Minibinder variants against a bacterial ParB/Sulfiredoxin domain-containing protein

The starting design is a 73-residue minibinder modelled against a bacterial ParB/Sulfiredoxin domain-containing protein. All structures and binding outcomes here come from computation, and none is a measurement.

Target sequence: MSEADVLLGKVVLDIHRKRRRSHFVSVPLFSLKQIHPINRDNSVAATEKRIAVLKEHGQAIAQAGHLDRAGLNRYLPSVSAVKVVADGNGNYIAFEGNGRLVALQNVFTPVDNINVEVEEYLFSDSATILRRINRVRALHNLRPEEDMPR

Starting design: SEILEAFERYQEASPEDRKLIIKMMSEVFGKKDEEIKKILSNPEDLLKLAKTKKGKDVPYVSRFIAKWLGEGN

Modelled complex:
């Protein structure tokens, strides 16, 4: 338990509250960034199982060059899409689906050129949302303070 | 469905994960930790919370609980 995990829960709630709309978009796998680490025992175990599934099917996925919603449901079943916020610099921060993201990035590399279909949330005030996301990431040591405006 | 899943996941959760969920819900709903524990121990009380003025947040909190505890996100 940590203050960072409590803040994560509150920020995710705020993201859902303040969403203006969402849409599905196909993005490069390695443009995706985490909002939190995968460090709880159950999350680590689930991620390891996901890695095993992806390695078994890795050639087929790499040959297709993409994972649309059907592909994600087939190989990495979940009740929800991978959900992201664009950072304005060509990257996307996943606030839901971090375990799936870690598994995908463990198995594949940038040269595989894999695109992933994700649900992008849009906001009236994206800057405020991103500031809160980046505070959560900083408390989890995912984005050093030097990468943030001062 | 997400409320029932969140209730079941909470019952199976580690003491550390339960403490996190209690603290988060205490801050969201403005209730003492002991009151949140009572609510999470009785699905009828969780449904009653969902019908209050702040109850619109119950589905979102329930989704976070279910995902955090169940799928490893």
């Amino acid at each position: 338990m940590s203050e960072a995990d409590v803040l994560l829960g509150k920020v995710v709630l705020d993201i859902h509250r303040k969403r203006r709309r969402s849409h599905f978009v196909s993005v490069p796998l390695f443009s995706l960034k985490q909002i939190h680490p995968i460090n709880r025992d159950n999350s680590v175990a689930a991620t390891e199982k996901r890695i095993a599934v992806l390695k078994e099917h890795g050639q087929a996925i790499a040959q297709a060059g993409h994972l649309d919603r059907a592909g994600l449901n087939r190989y990495l079943p979940s009740v929800s899409a991978v959900k992201v916020v664009a950072d304005g610099n060509g990257n996307y921060i996943a606030f839901e689906g971090n375990g799936r993201l870690v598994a995908l990035q463990n198995v594949f590399t940038p040269v595989d050129n894999i695109n992933v279909e994700v649900e992008e949330y849009l906001f009236s005030d994206s800057a405020t949302i991103l500031r809160r996301i980046n505070r959560v990431r900083a408390l989890h040591n995912l984005r050093p303070e030097e990468d943030m405006p001062r | 469905s997400e409320i029932l899943e969140a209730f079941e996941r909470y019952q199976e959760a580690s003491p550390e994960d339960r403490k996190l969920i209690i603290k988060m819900m205490s801050e969201v709903f403005g209730k003492k930790d002991e009151e949140i524990k009572k609510i999470l121990s009785n699905p009828e009380d969780l449904l009653k919370l969902a019908k209050t003025k702040k109850g619109k947040d119950v589905p979102y909190v329930s989704r976070f609980i279910a995902k955090w505890l169940g799928e490893g996100n």

The binder lays helices 2 and 5 against the target's N-terminal helix. From helix 2, L20, K23, M24 and V28 cover target M1, D5, V6, G9 and L13, while D17 and E27 form salt bridges with target R40 and K10. From helix 5, Y60, F64 and W68 bring aromatic rings to the interface, and D57 and R63 pair with target R17 and E96. In the binder's C-terminal tail, E71 reaches target R50 and N73 reaches target H36.

Trial 1 combines L20F and N73V, and our model estimates that the pair boosts binding. Binder F20 rests on target D5 and V6, as the leucine did, but no longer on M1. Binder V73 gives up the asparagine's side-chain hydrogen bond to target H36, and its backbone bonds to H36 and N98 instead. Neither mutation can be credited alone, and both go into the current lead.

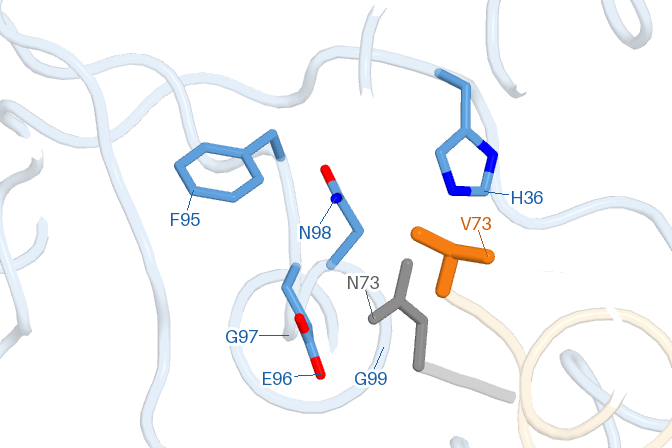
Binder N73V near target H36, G97 and N98, with the old side chain in gray, the new one in orange and target residues in blue. The close-ups each come from a single predicted structure, whose polar contacts are dashed; the discussion ignores those that don't recur across predictions.

Trial 2, regarding V73T: the binder is predicted to hold the target more tightly. Threonine is shaped like valine but carries a hydroxyl, which hydrogen bonds to target H36. Its backbone keeps the link to target N98 and adds one to G97, and binder K67 regains a bond to target S78 lost in the previous trial. Engaging this target loop through both side chain and backbone probably secures the tail. T73 is kept.

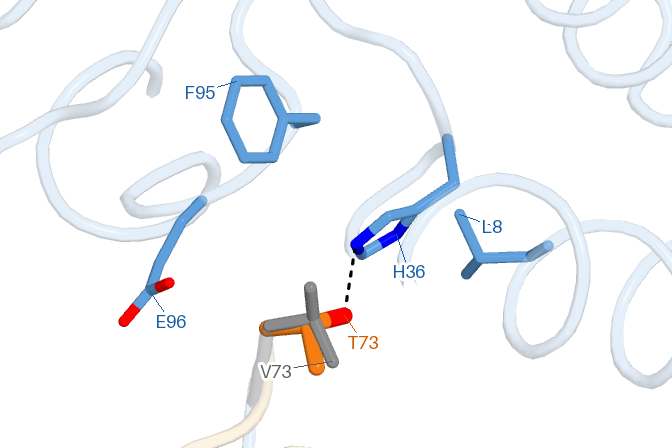
Binder V73T beside target L8, H36, F95 and E96.

Trial 3 is F20K. Once it is in place, the binder is expected to bind far more loosely. In the current lead, F20 lies against target M1, D5 and V6, whereas the variant cannot be placed reliably. Lysine might seem a partner for target D5, but the site apparently needs a nonpolar side chain. F20 stays.

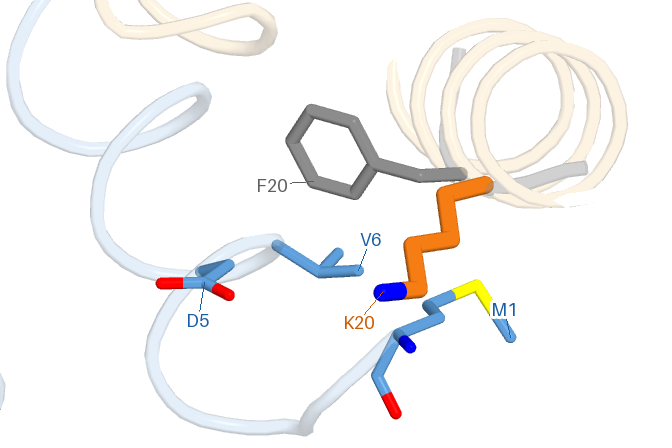
Binder F20K laid onto the earlier design's pose, with target M1, D5 and V6.

Trial 4 is the entry for D57E. Predicted verdict: a severely impaired binder. Binder D57 touches target L13 and forms a salt bridge with R17. Glutamate keeps the charge and adds one methylene, so the extra reach may fit poorly, though there is no dependable pose to confirm this. The mutation is dropped.

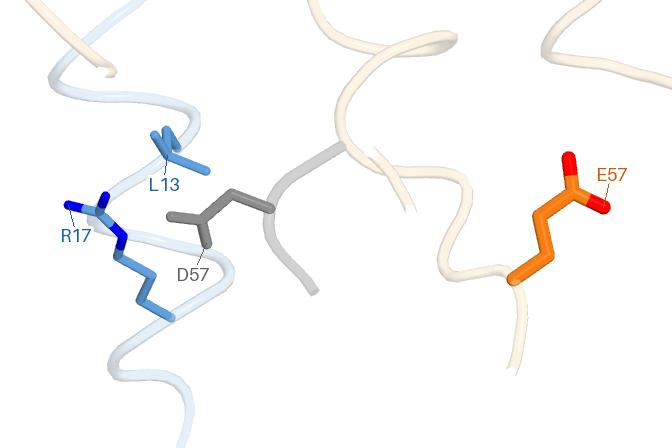
Binder D57E superposed on the earlier design's pose, with target L13 and R17.

In trial 5, the E71N variant performs far worse against the target than the current lead, as modelled. Binder E71 ties the tail to target R50 through a salt bridge, which a shorter, neutral amide cannot make. That loss is the likely cause, although the variant's placement is uncertain. E71 remains.

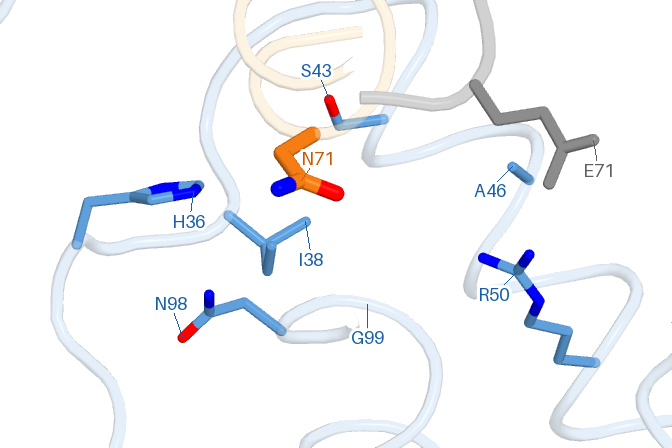
Binder E71N laid onto the earlier design's pose, near target S43, A46 and R50.

Trial 6 makes E27G, which our model estimates diminishes binding. Binder E27 lies along target K10 and pairs with its charge, while glycine makes no lasting contact and may also loosen helix 2. A new backbone hydrogen bond from binder L69 to target N42 does not appear to compensate. The current lead stands.

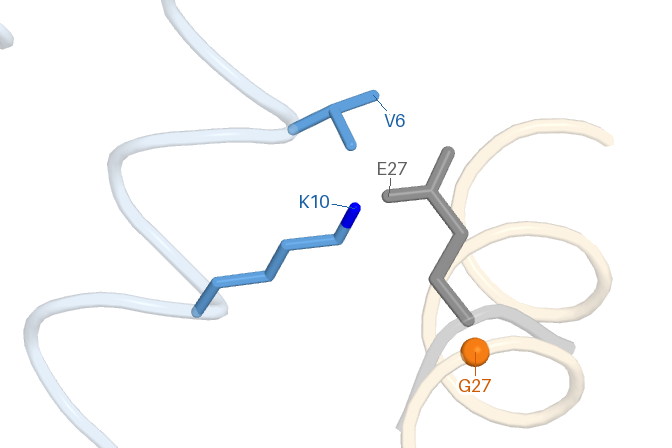
Binder E27G opposite target V6 and K10.

Trial 7 pairs K23Y with W68T. Once both are introduced, predicted binding is far looser. Binder K23 had rested on target M1 and V6, and binder W68 on target D5 and R40, with backbone bonds to R40 and N42. No trustworthy pose emerges. Threonine could hardly fill the space of an indole ring, but either mutation may be responsible, and neither is kept.

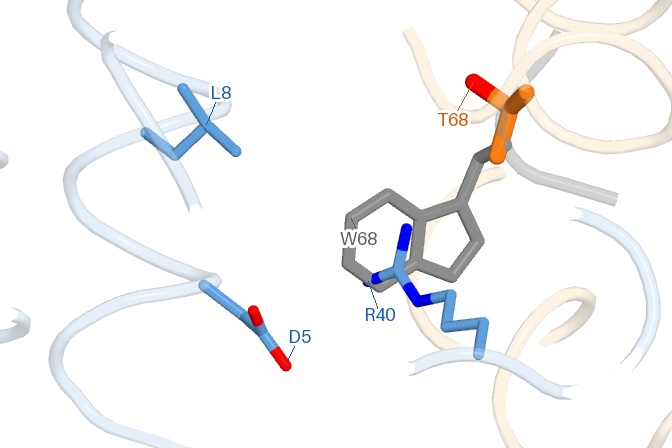
Binder W68T with target D5, L8 and R40.

Trial 8, regarding F20I: the binder is computed to bind far more tightly. The phenyl ring covered target M1, D5 and V6, while isoleucine sits against S2 and D5. Farther away, the backbones of binder L69 and G72 gain hydrogen bonds to target N42 and S43. Binder K67 loses its bond to target S78 but also its closeness to the like-charged R100. A compact, branched hydrophobe may let the whole binder seat better. I20 joins the current lead.

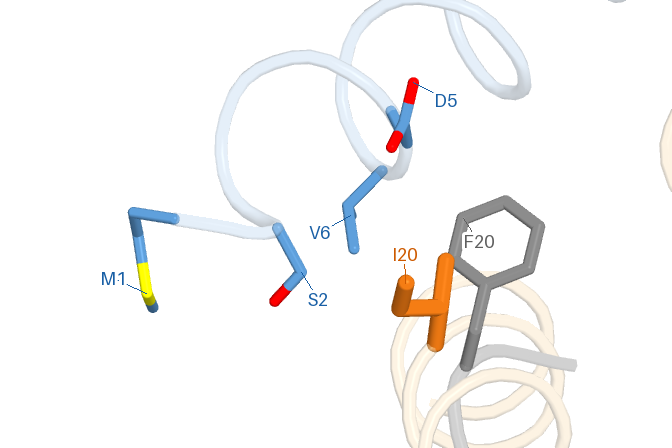
Binder F20I among target M1, S2, D5 and V6.

Trial 9 is the entry for T73Y. Predicted verdict: an impaired binder. Tyrosine keeps the backbone pairing with target G97 and N98, lies against V12, F95 and E96, and hydrogen bonds to E96. However, the threonine's bond to target H36 disappears, binder R63 loses its salt bridge to target E96, and binder F64 leaves target V12. The ring seems to gain its contacts at its neighbours' expense, and T73 stays.

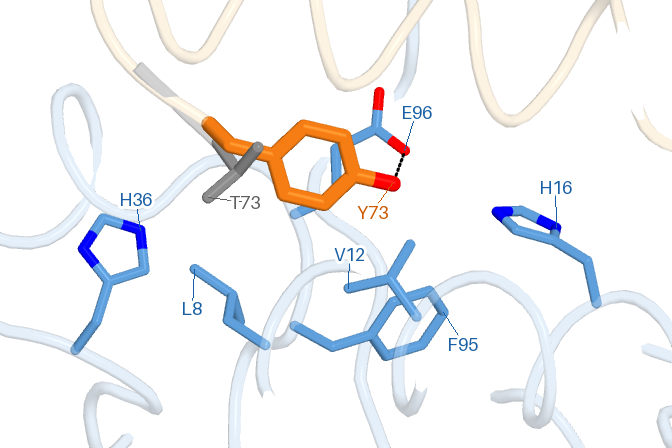
Binder T73Y with target V12, H36, F95 and E96.

In trial 10, the E27D variant is predicted to perform on par with the current lead. Aspartate preserves both the packing and the salt bridge with target K10, and binder I20 picks up contact with target V6. Set beside the glycine result, this suggests that charge matters more here than length. The current lead keeps E27.

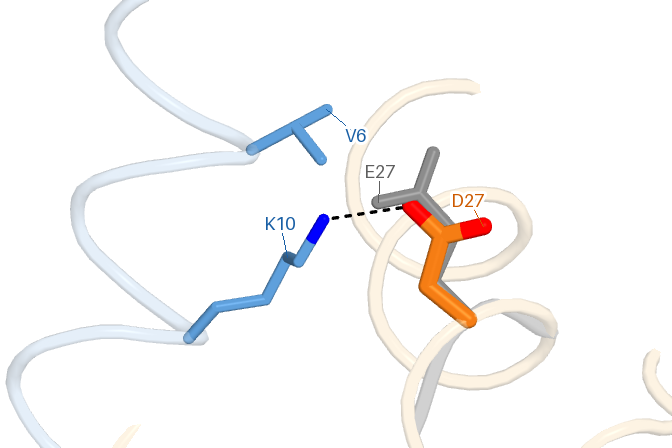
Binder E27D next to target V6 and K10.

Trial 11 combines W68E and T73Y, and our model estimates that they greatly diminish binding. Binder position 68 leaves target D5 and R40 and hydrogen bonds to H36 and the G97 backbone instead. Binder Y73 meets target E96 and R100, giving up the threonine's bonds to H36, G97 and N98. The salt bridge from binder K67 to target E96 also goes. Since T73Y alone costs less, removing the tryptophan probably adds to the damage. Both are discarded.

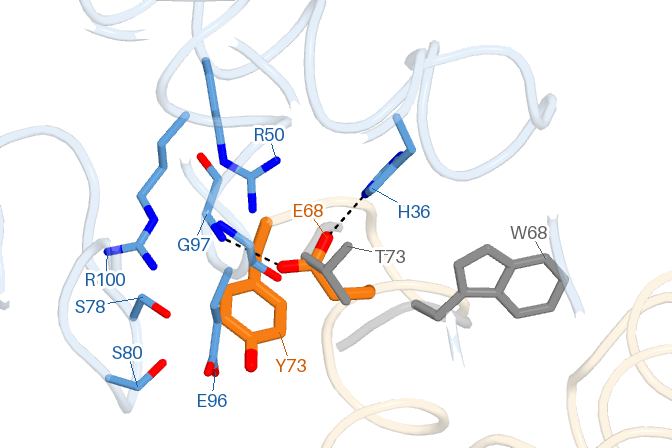
Binder W68E and T73Y, with the old binder laid onto the new pose, near target H36, E96, G97 and R100.

Trial 12 is K67Y. With this change, the binder is expected to hold the target much more loosely. Binder K67 lies against target E96 and forms a salt bridge with it. The variant has no reliable pose, but a bulky neutral ring is plausibly a poor substitute for a flexible cation beside that acid. K67 is retained.

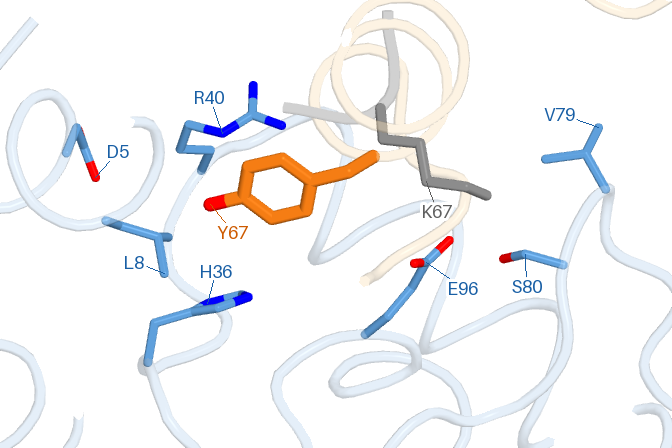
Binder K67Y surrounded by target H36, V79, S80 and E96.

Trial 13 is the entry for D17L with E27G. Predicted verdict: a badly impaired binder. The pair removes the helix 2 acids that bridge to target R40 and K10, and the model cannot settle on a placement. The drop exceeds that of E27G alone on an earlier lead, which suggests that binder D17 contributes too. Neither mutation is carried forward.

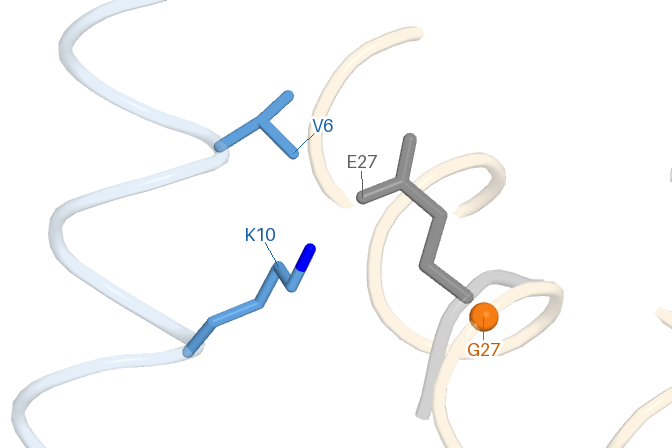
Binder E27G laid onto the earlier design's pose, with target V6 and K10.

In trial 14, the variant carrying W68Y and G70E is computed to perform far worse than the current lead. Binder Y68 keeps the tryptophan's contacts with target D5 and R40 and adds a hydrogen bond to D5. Binder position 70 only grazes target N42 and S43, before and after. Binder K67 trades its salt bridge with target E96 for a hydrogen bond to S78. These modest shifts do not readily explain so large a loss. The pair is set aside.

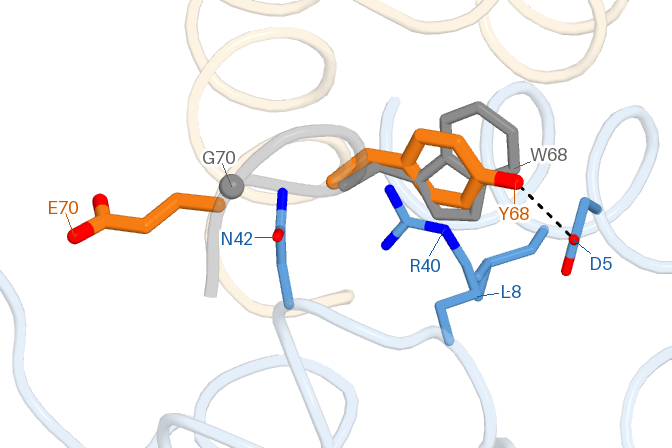
Binder W68Y and G70E beside target D5, L8, R40 and N42.

Trial 15 makes D57W and G70A, which our model estimates sharply reduce binding. Tryptophan puts a large ring where binder D57 paired with target R17. Alanine replaces a glycine that hardly meets the target but may help the tail turn. With no credible pose, the two effects cannot be separated, and the current lead is unchanged.

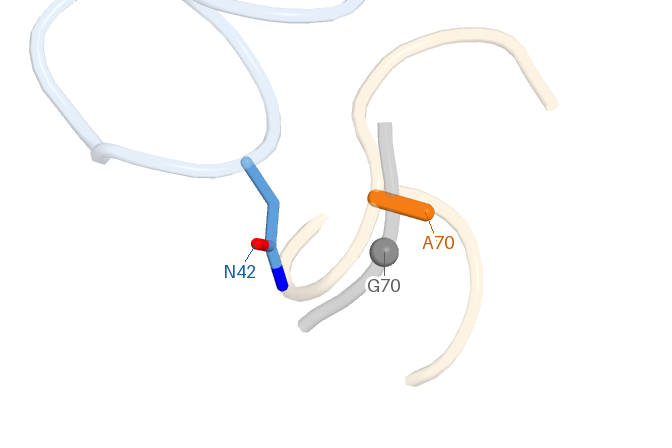
Binder G70A near target N42.

Trial 16 joins V28Y with R63N. Once both are made, modelled binding is far looser, and the binder's position is unresolved. Binder V28 had fitted against target L13, where tyrosine may be too large. Binder R63 sat near the like-charged target K83 but bridged to E96, and asparagine would remove the attraction along with the repulsion. Either change could account for the result, and both are dropped.

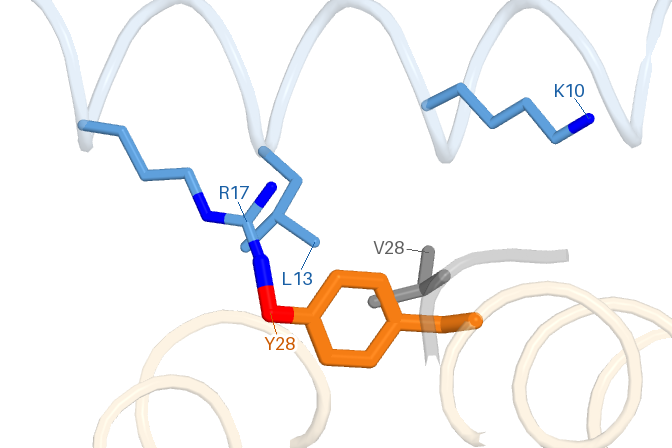
Binder V28Y facing target K10, L13 and R17.

The best design overall is the one from trial 8. It differs from the start by L20I and N73T, has a confidently modelled interface, and is predicted to bind far better.

Final design: SEILEAFERYQEASPEDRKIIIKMMSEVFGKKDEEIKKILSNPEDLLKLAKTKKGKDVPYVSRFIAKWLGEGT

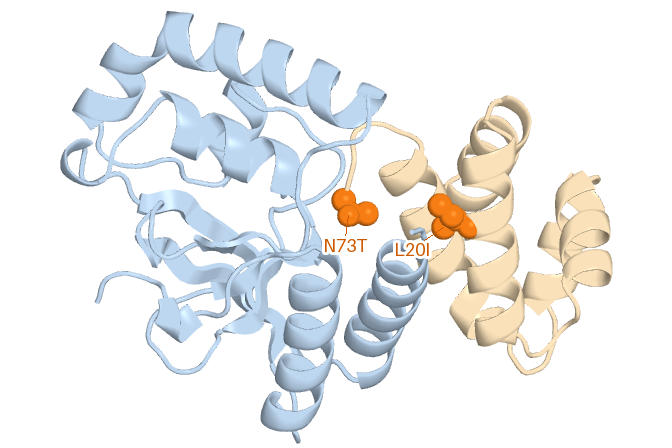
The whole final complex, with the target in pale blue, the binder in pale orange and the side chains that differ from the start, I20 and T73, as orange spheres.

The predictions favor a binder that covers the target's N-terminal helix with closely fitted, largely nonpolar side chains. Isoleucine does best of those tried at binder position 20, against target S2 and D5. Binder M24, Y60, V61 and F64 continue that surface, though they are untested. Binder V28 and W68 look worth keeping, on the evidence of paired mutations only. In the tail, the predictions favor a small hydroxyl-bearing residue, T73, which bonds to target H36 while its backbone pairs with G97 and N98.

Around this core, they favor complementary charges: binder acids at 17, 27, 57 and 71 facing target R40, K10, R17 and R50 respectively, and binder bases at 63 and 67 facing target E96. Support for positions 17 and 63 comes only from paired mutations. Position 27 accepts either acid, whereas 57 strongly prefers aspartate. The changes to avoid, as modelled, are removing these salt bridges, putting lysine at 20 and placing a bulky ring at 73. Replacing binder G70 also warrants caution, since both variants that do so fare badly, although neither isolates it.